An isoleucine on one of the target's helices lies at the heart of this site, with both helices of the starting binder resting against it. The target is a putative two-component transcriptional regulator from bacteria, possibly just one domain of it, and the binder is a 67-residue minibinder. Every structure and outcome here is computed, and none is measured.

Target sequence: MGGVVFDTRHGRATVDGVPVDLTSQEVAVLSYLIHNTGRLISRTELSEHIYEYDGDRDSNTIAVFINRLRKKLGPDLIQTVRGRGYMIDAA

Starting binder: NKKRITRLLFYAVALIRRLSAAKKAGASSAEIQRIRSQIRSTIDLIMYLMRQDHEEEQAAKAEAQNQ

Co-folded model of the target and the binder:
Amino acid sequence: MGGVVFDTRHGRATVDGVPVDLTSQEVAVLSYLIHNTGRLISRTELSEHIYEYDGDRDSNTIAVFINRLRKKLGPDLIQTVRGRGYMIDAA
Amino acid sequence: NKKRITRLLFYAVALIRRLSAAKKAGASSAEIQRIRSQIRSTIDLIMYLMRQDHEEEQAAKAEAQNQ
Repeated sequence: MGGVVFDTRHGRATVDGVPVDLTSQEVAVLSYLIHNTGRLISRTELSEHIYEYDGDRDSNTIAVFINRLRKKLGPDLIQTVRGRGYMIDAA
Repeated sequence: NKKRITRLLFYAVALIRRLSAAKKAGASSAEIQRIRSQIRSTIDLIMYLMRQDHEEEQAAKAEAQNQ
């Protein structure tokens, strides 16, 4: 099982002790979800945000970016609400 | 700025998890508000740096087109 370890001291996600980096699209998705904690964000809204930030629009790739973020940051950070969208809950 | 933004994003995530753990542990209102303040400050810095990078990219594109 590939271990993603969260280094709370440095705010890093690591895989087997190696820090991971984020692509521009992953930065756009994660920053938007963090900025809107507690808010359910639709796939369409995320796709529009990525287009404004990076100019690459494809709503079908949002699930791929979310899965990559979950792999890098752990499965419990980003919540999926079936048929509605994604959320980071800071409650 | 890209690497700094990424480090700050990871830091924000760690703070969010710290907030969740503190609430579950029954931490004081003061501790919870301290963590929330750190999250807000971190998010504000991320947004500032992302805006700077975007403006720098737009300026570079305009300069290249006017060559």

The binder's first helix lays Leu9, Phe10, Val13 and Ile16 across a largely hydrophobic target surface, while its Arg17 forms a salt bridge with target Asp76. On the second helix, Ile43 meets the target's Ile34 (that central isoleucine) and His35. Swaps are always in the binder, and each trial is compared with the best design so far.

## Trial 1: Position 14

What happens when Ala14, on the first helix, goes to Ser? Predicted binding stays about the same. Neither side chain keeps steady contact with the target, so the added hydroxyl apparently finds no partner. Binder Phe10 loses contact with target Ala13 at no evident cost, and the starting design stays.

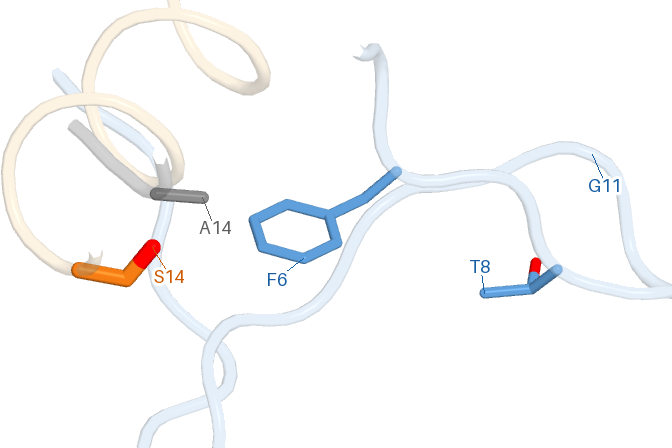
Ala14 to Ser near target Phe6, Thr8 and Gly11, with the old side chain gray, the new one orange and the target's residues blue. The close-ups each come from a single predicted structure, whose polar contacts are dashed; some don't hold up in repeat predictions, and the text doesn't count them.

## Trial 2: Position 23

How does Lys23 to Val fare? The swap is predicted to leave binding much as it was. Lysine hydrogen-bonds to the backbone of Ala90 and Ala91 at the target's C-terminus, whereas valine only grazes Ala91. Those bonds seem to be worth little, perhaps because a chain end is mobile and exposed to water. Lys23 stays.

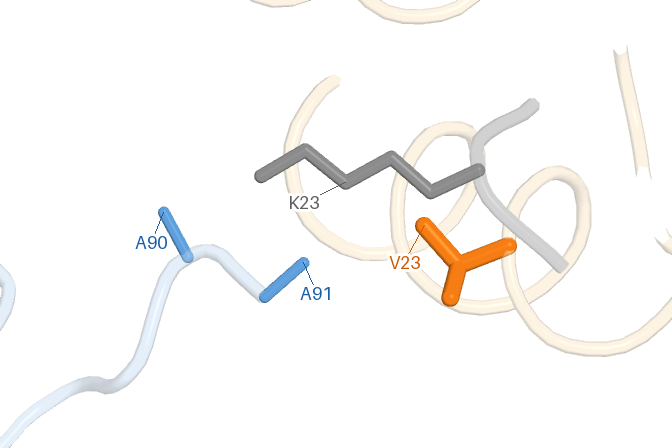
Lys23 to Val beside target Ala90 and Ala91.

## Trial 3: Positions 10, 14 and 43

What comes of combining Phe10 to Gly, Ala14 to Trp and Ile43 to Leu? The trio is predicted to boost binding and is carried forward.

Phe10 lay against target Ala13, Val20, Leu22 and Leu73, while glycine merely brushes Val18. One helical turn along, Trp14 reaches target Val15, where alanine had no steady contact. Leu43 keeps the packing against target Ile34 and His35 and adds a backbone hydrogen bond to His35.

The binder shifts, bringing its Ile46 onto target His35 and drawing its Ala12 and Ile16 away from target Ile34 and Ile88, respectively. Removing one large ring and adding another may let the helix settle better, but no single swap can take the credit.

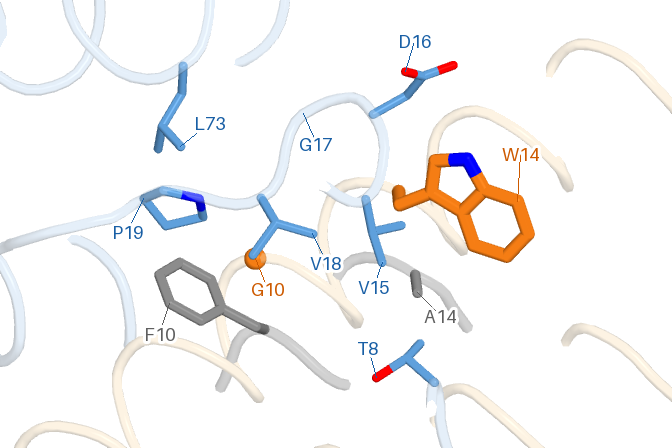
Phe10 to Gly and Ala14 to Trp, with target residues including Val15, Val18 and Leu73.

## Trial 4: Position 43

What does Leu43 to Val do on the second helix? It is predicted to diminish binding. Valine still touches target Ile34 and His35, but the backbone hydrogen bond goes, and binder Ile46 leaves His35 as the pose shifts. Contacts regained along the first helix do not compensate. Shorter and branched close to the backbone, valine probably seats the second helix less well, and Leu43 is kept.

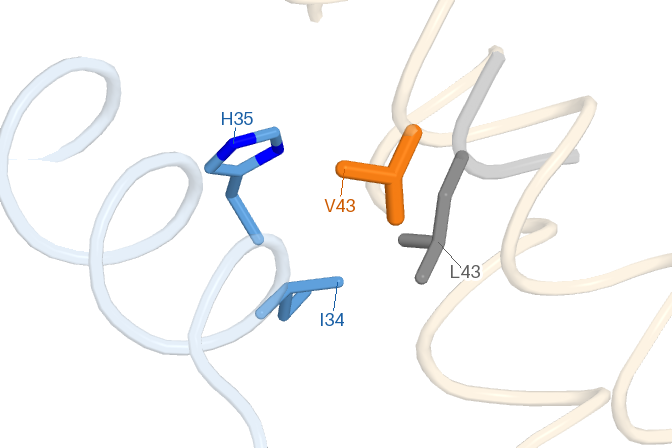
Leu43 to Val against target Ile34 and His35.

## Trial 5: Positions 9, 10 and 23

How does the binder respond to Leu9 to Phe, Gly10 to Thr and Lys23 to Ala? Together they are predicted to diminish binding sharply, and all are dropped. The variant has no reliable placement, so its contacts cannot be read. Leu9 had nestled against target Val27, Leu30 and Ser31, and Gly10 had skimmed Val18, so added bulk at either might crowd the interface. Lys23 is a weaker suspect, since valine was tolerated there.

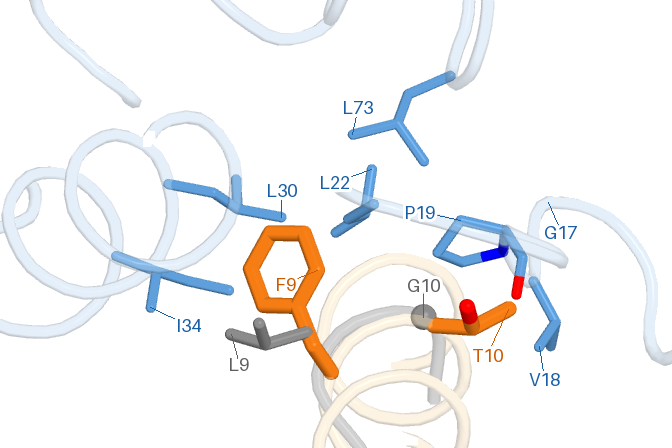
Leu9 to Phe and Gly10 to Thr, laid onto the earlier design's pose near target Val18, Leu22, Leu30 and Ile34.

## Trial 6: Position 23

What about Lys23 to Arg? No real change in binding is predicted. The pose shifts, but arginine touches target Ala91 and bonds to its backbone just as lysine does. One long, positive side chain seems to stand in for the other, and lysine remains.

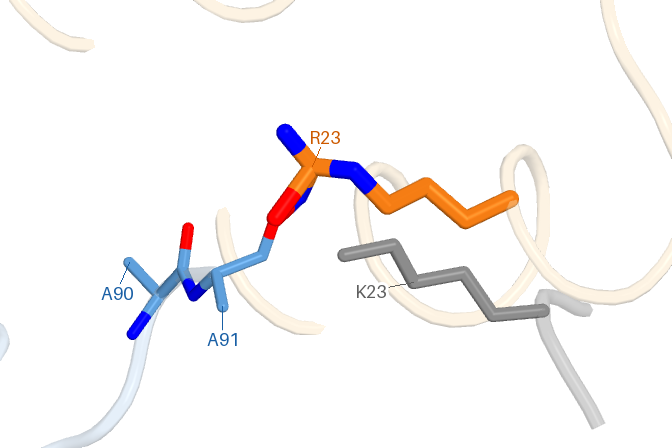
Lys23 to Arg beside target Ala90 and Ala91.

## Trial 7: Position 36

What follows from Arg36 to Tyr, on the second helix? Predicted binding holds level. Arginine bonds to the backbone of target Ala91. Tyrosine instead lies against Ile34, Thr37, Ile88 and Ala91 and bonds to the backbone of Asp89. The binder takes a different pose, however, so these contacts are not simply added to the old interface. Arg36 is retained.

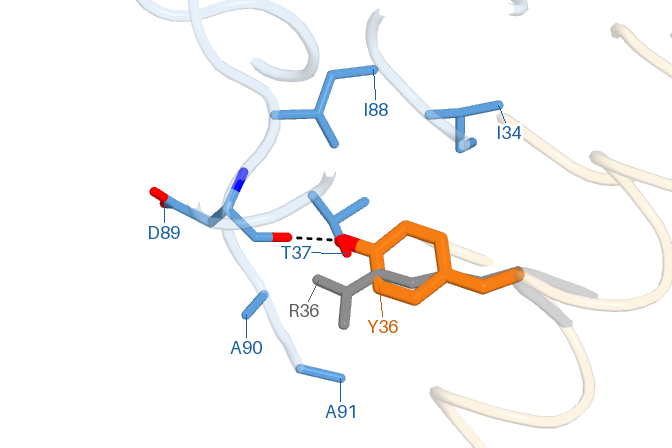
Arg36 to Tyr, with the old binder laid onto the new pose, near target Ile34, Thr37, Ile88 and Asp89.

## Trial 8: Position 20

What is the effect of Ser20 to Arg, on the first helix? This swap is predicted to boost binding, and it joins the best design so far. Serine made no lasting contact, while arginine hydrogen-bonds to the backbone of target Asp76, Leu77 and Asp89. Its length and its guanidinium group, which can donate to several carbonyl oxygens at once, probably let it tie these loops to the binder. The nearby acidic side chains may also favor its charge.

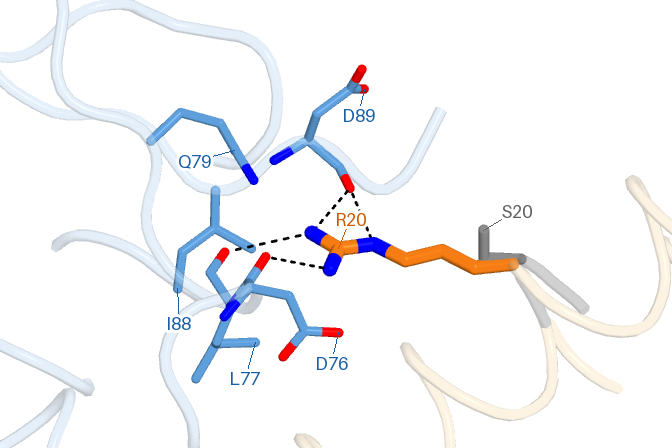
Ser20 to Arg among target Asp76, Leu77, Gln79, Ile88 and Asp89.

## Trial 9: Position 7

Where does Arg7 to Leu lead? Binding is expected to be essentially unchanged. Arginine only grazes target Ala13, whereas leucine rests against Gly11 and Arg12 on a target strand. These residues offer little hydrophobic surface to bury, which may be why the closer contact earns nothing. Arg7 stays.

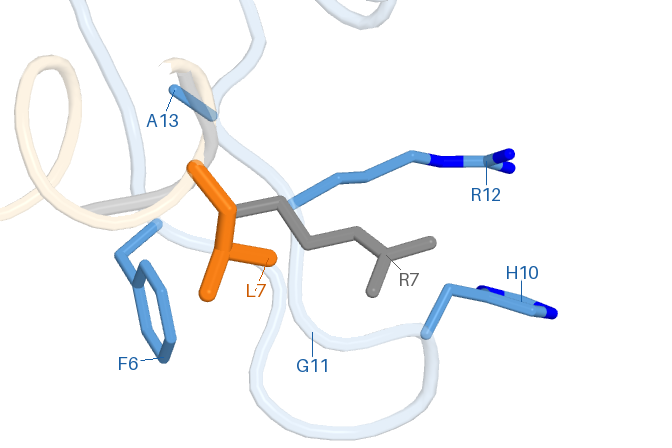
Arg7 to Leu near target Gly11, Arg12 and Ala13.

## Trial 10: Position 57

What happens with Glu57 to Arg, far along the second helix? The charge reversal is predicted to boost binding and is kept. Glutamate only brushed target Tyr53, but arginine forms a salt bridge with target Asp54 and a hydrogen bond with Ser24. The binder's Asp53 and His54 now engage target Tyr53, and its Lys2 bonds to the backbone of target Leu22. Replacing a like charge near the target's aspartate with an opposite one plausibly draws this end of the binder in.

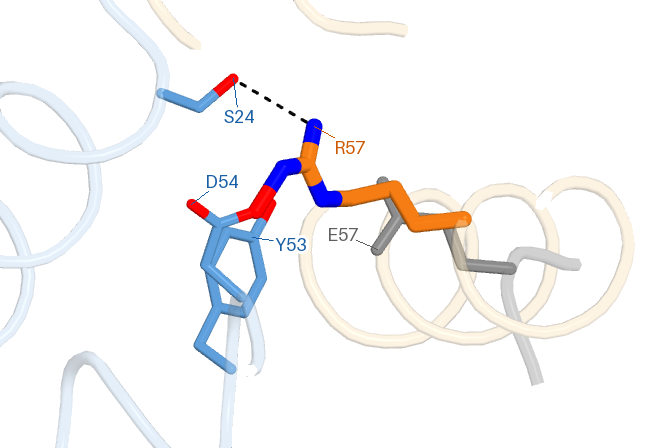
Glu57 to Arg near target Ser24, Tyr53 and Asp54.

## Trial 11: Position 7

How does Arg7 to Ser turn out? It makes little difference to predicted binding. In place of arginine's glancing contacts, serine touches target Arg12 and bonds to its backbone. Meanwhile, binder Arg57 trades its bond to target Ser24 for one to the backbone of Tyr53. Position 7 appears tolerant, and the swap is not adopted.

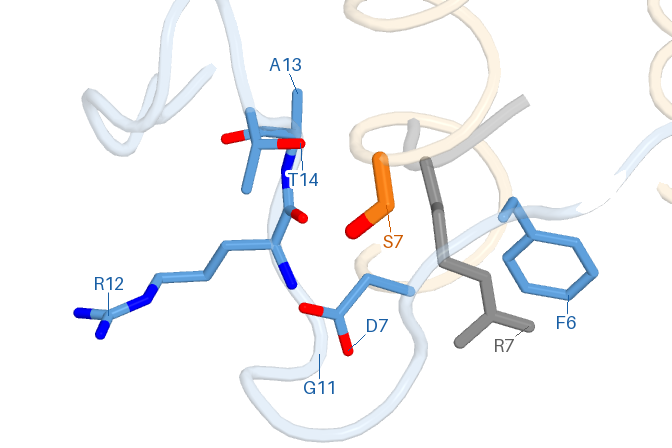
Arg7 to Ser near target Phe6, Gly11, Arg12 and Ala13.

## Trial 12: Positions 9, 11 and 61

What results from Leu9 to Tyr, Tyr11 to Lys and Lys61 to Ile? The set is predicted to diminish binding greatly and is discarded. No dependable arrangement of the complex emerges. Beforehand, Leu9 fitted against target Val27, Leu30 and Ser31, Tyr11 lay against target Phe6, and Lys61 had no steady partner. As in trial 5, an aromatic ring at position 9 may be too large, though neither trial isolates it.

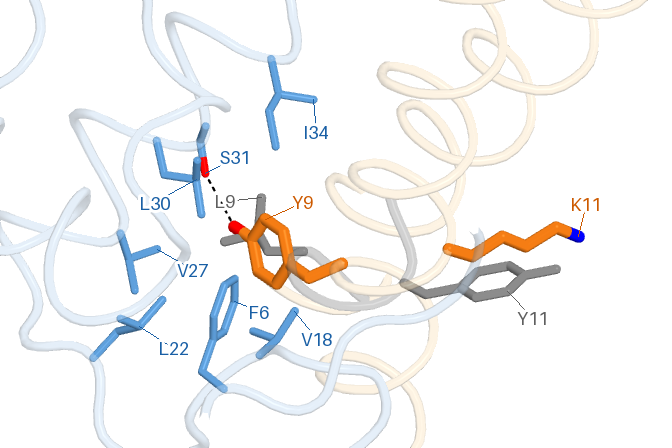
Leu9 to Tyr and Tyr11 to Lys, with target residues including Phe6, Val27, Leu30 and Ser31.

## Trial 13: Position 12

What does Ala12 to Arg bring? On its own, this swap is predicted to diminish binding severely. Alanine makes only light contact with target Ile34, and with arginine the binder cannot be placed with any certainty. The likely reason is that a long, charged side chain has no room beside this hydrophobic residue. Light contact need not mean spare space, and Ala12 stays.

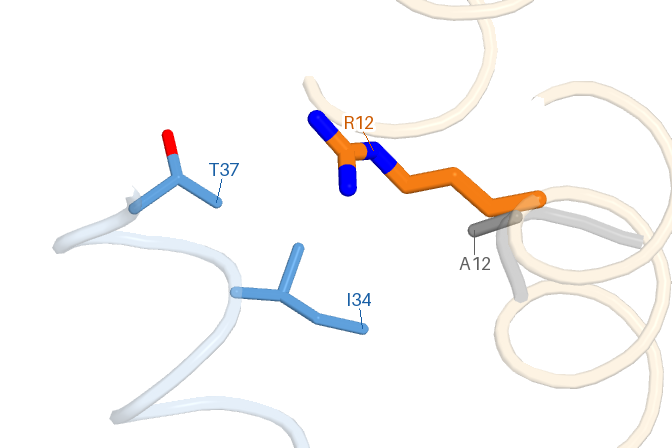
Ala12 to Arg near target Ile34 and Thr37.

## Trial 14: Positions 43, 57 and 61

How do Leu43 to Asn, Arg57 to Lys and Lys61 to Leu work together? They are predicted to diminish binding, so none is kept. Asparagine bonds to the backbone of target Ile34 but gives up leucine's packing against Ile34 and His35. Lys57 merely brushes target Ser24 and lacks the salt bridge to Asp54, despite its positive charge. Position 61 has no steady contact either way, and binder Val13 loses target Leu30. The swaps at 43 and 57 are both plausible causes.

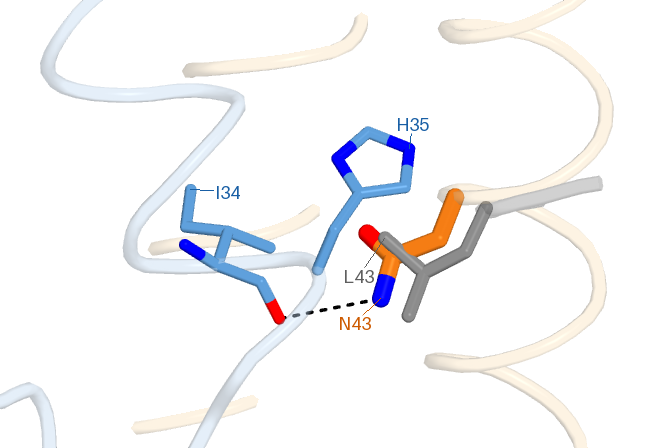
Leu43 to Asn against target Ile34 and His35.

## Trial 15: Positions 20, 43 and 61

What about Arg20 to Met with Leu43 to Asn and Lys61 to Arg? This combination is predicted to diminish binding steeply and is set aside. Methionine cannot donate arginine's hydrogen bonds and only skims target Asp76, Leu77 and Asp89. Asn43 here touches target Ile34 and His35 and bonds to His35, yet binder Ile46 loses His35 and binder Arg57 loses Ser24. Position 61 still finds no partner. Losing Arg20 probably matters, given trial 8, but Asn43 may share the blame.

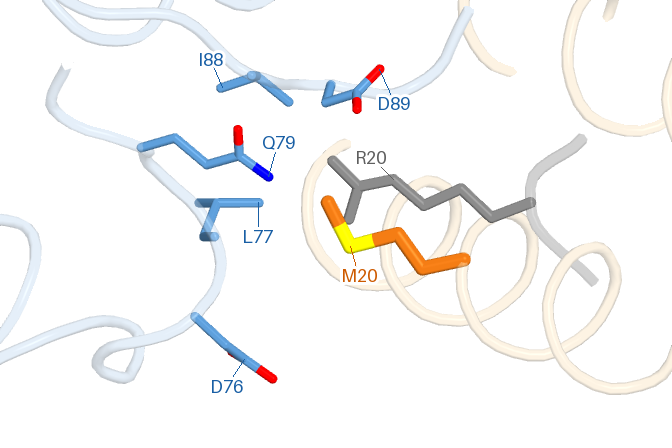
Arg20 to Met among target Asp76, Leu77, Gln79, Ile88 and Asp89.

## Trial 16: Positions 7, 12 and 57

What comes of Arg7 to His, Ala12 to Phe and Arg57 to Lys? A large drop in binding is predicted, and the best design so far stands. The variant settles into no trustworthy pose. Position 7 has accepted other swaps, so suspicion falls more on Phe12, which puts bulk beside target Ile34 as arginine did. Lys57 may contribute, having missed the salt bridge to target Asp54 in trial 14.

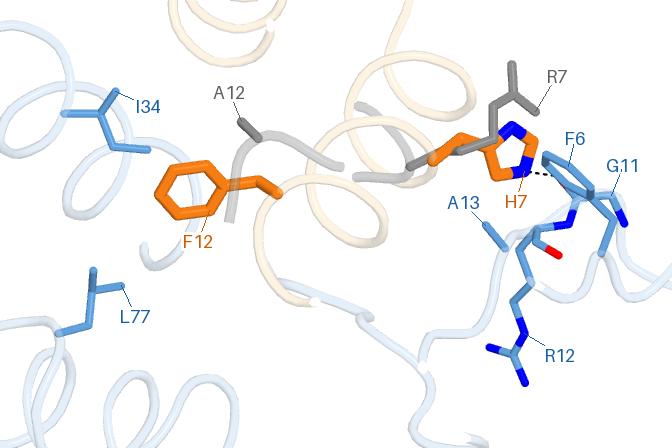
Arg7 to His and Ala12 to Phe, with target residues including Arg12, Ala13, Ile34 and Leu77.

## Trial 17: Position 4

What does Arg4 to Asn do near the binder's N-terminus? Predicted binding hardly moves. Neither residue is in steady contact with the target, so charge and length seem unimportant here. Arg4 remains.

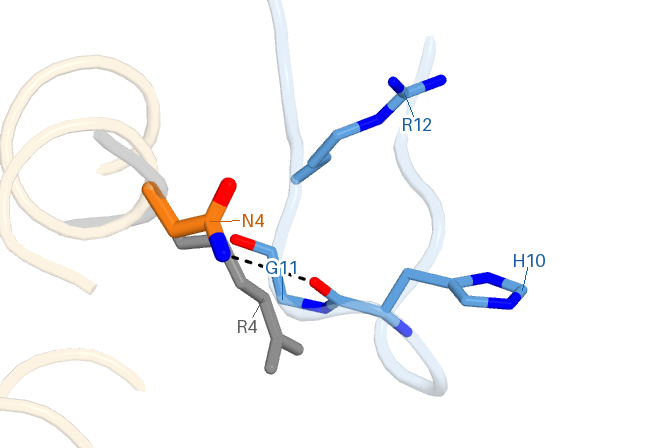
Arg4 to Asn, with the old binder laid onto the new pose, near target His10, Gly11 and Arg12.

## Trial 18: Position 11

How does Tyr11 to Leu fare? The prediction is for about the same binding. Tyrosine lies against target Phe6, while leucine makes no lasting contact, which suggests that this aromatic pairing adds little. Tyr11 is kept.

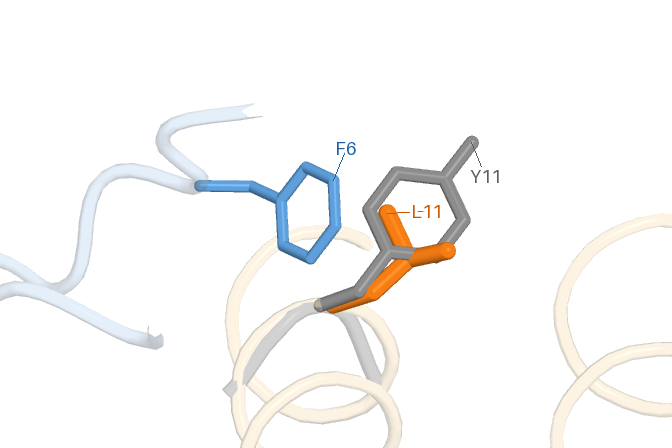
Tyr11 to Leu beside target Phe6.

## What this target wants

The best design overall comes from trial 10 and carries Phe10 to Gly, Ala14 to Trp, Ser20 to Arg, Ile43 to Leu and Glu57 to Arg. It is predicted to bind far better than the start, with a confidently modelled interface.

Final binder: NKKRITRLLGYAVWLIRRLRAAKKAGASSAEIQRIRSQIRSTLDLIMYLMRQDHEERQAAKAEAQNQ

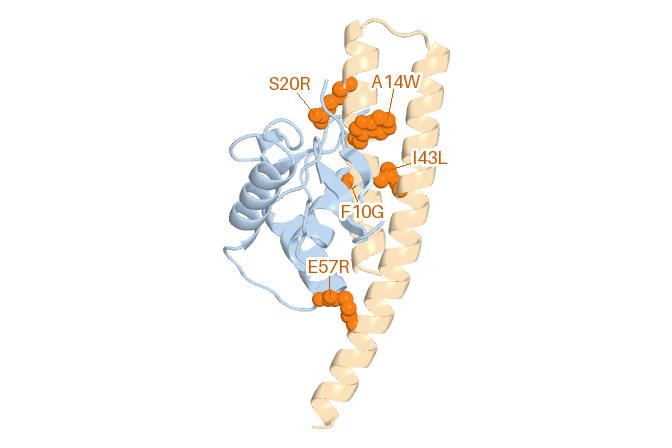
The whole final complex, with the target pale blue, the binder pale orange and the side chains that differ from the start as orange spheres.

The predictions favor a close-fitting hydrophobic center. Binder Leu9, Val13 and Ile16 cover target Val27, Leu30, Ile34, Leu77 and Ile88, while binder Leu43, Ile46, Met47 and Met50 run along target His35, Ile34, Ser31 and Val27. Gly10 and Trp14, which ends up against target Val4, are supported only as a package with Leu43.

Around that center, the predictions favor arginines that reach polar partners: Arg20 for the target's loop backbone at Asp76, Leu77 and Asp89, and Arg57 for target Asp54. Binder Arg17 also pairs with target Asp76, though it is never varied. Binder positions 4, 7, 11, 23 and 36 tolerate the single swaps tried, without gain.

The clearest things to avoid are a large side chain at position 12 and shortening Leu43 to valine. On evidence from combined swaps alone, the predictions also disfavor aromatic rings at position 9, asparagine at 43, methionine at 20 and lysine at 57.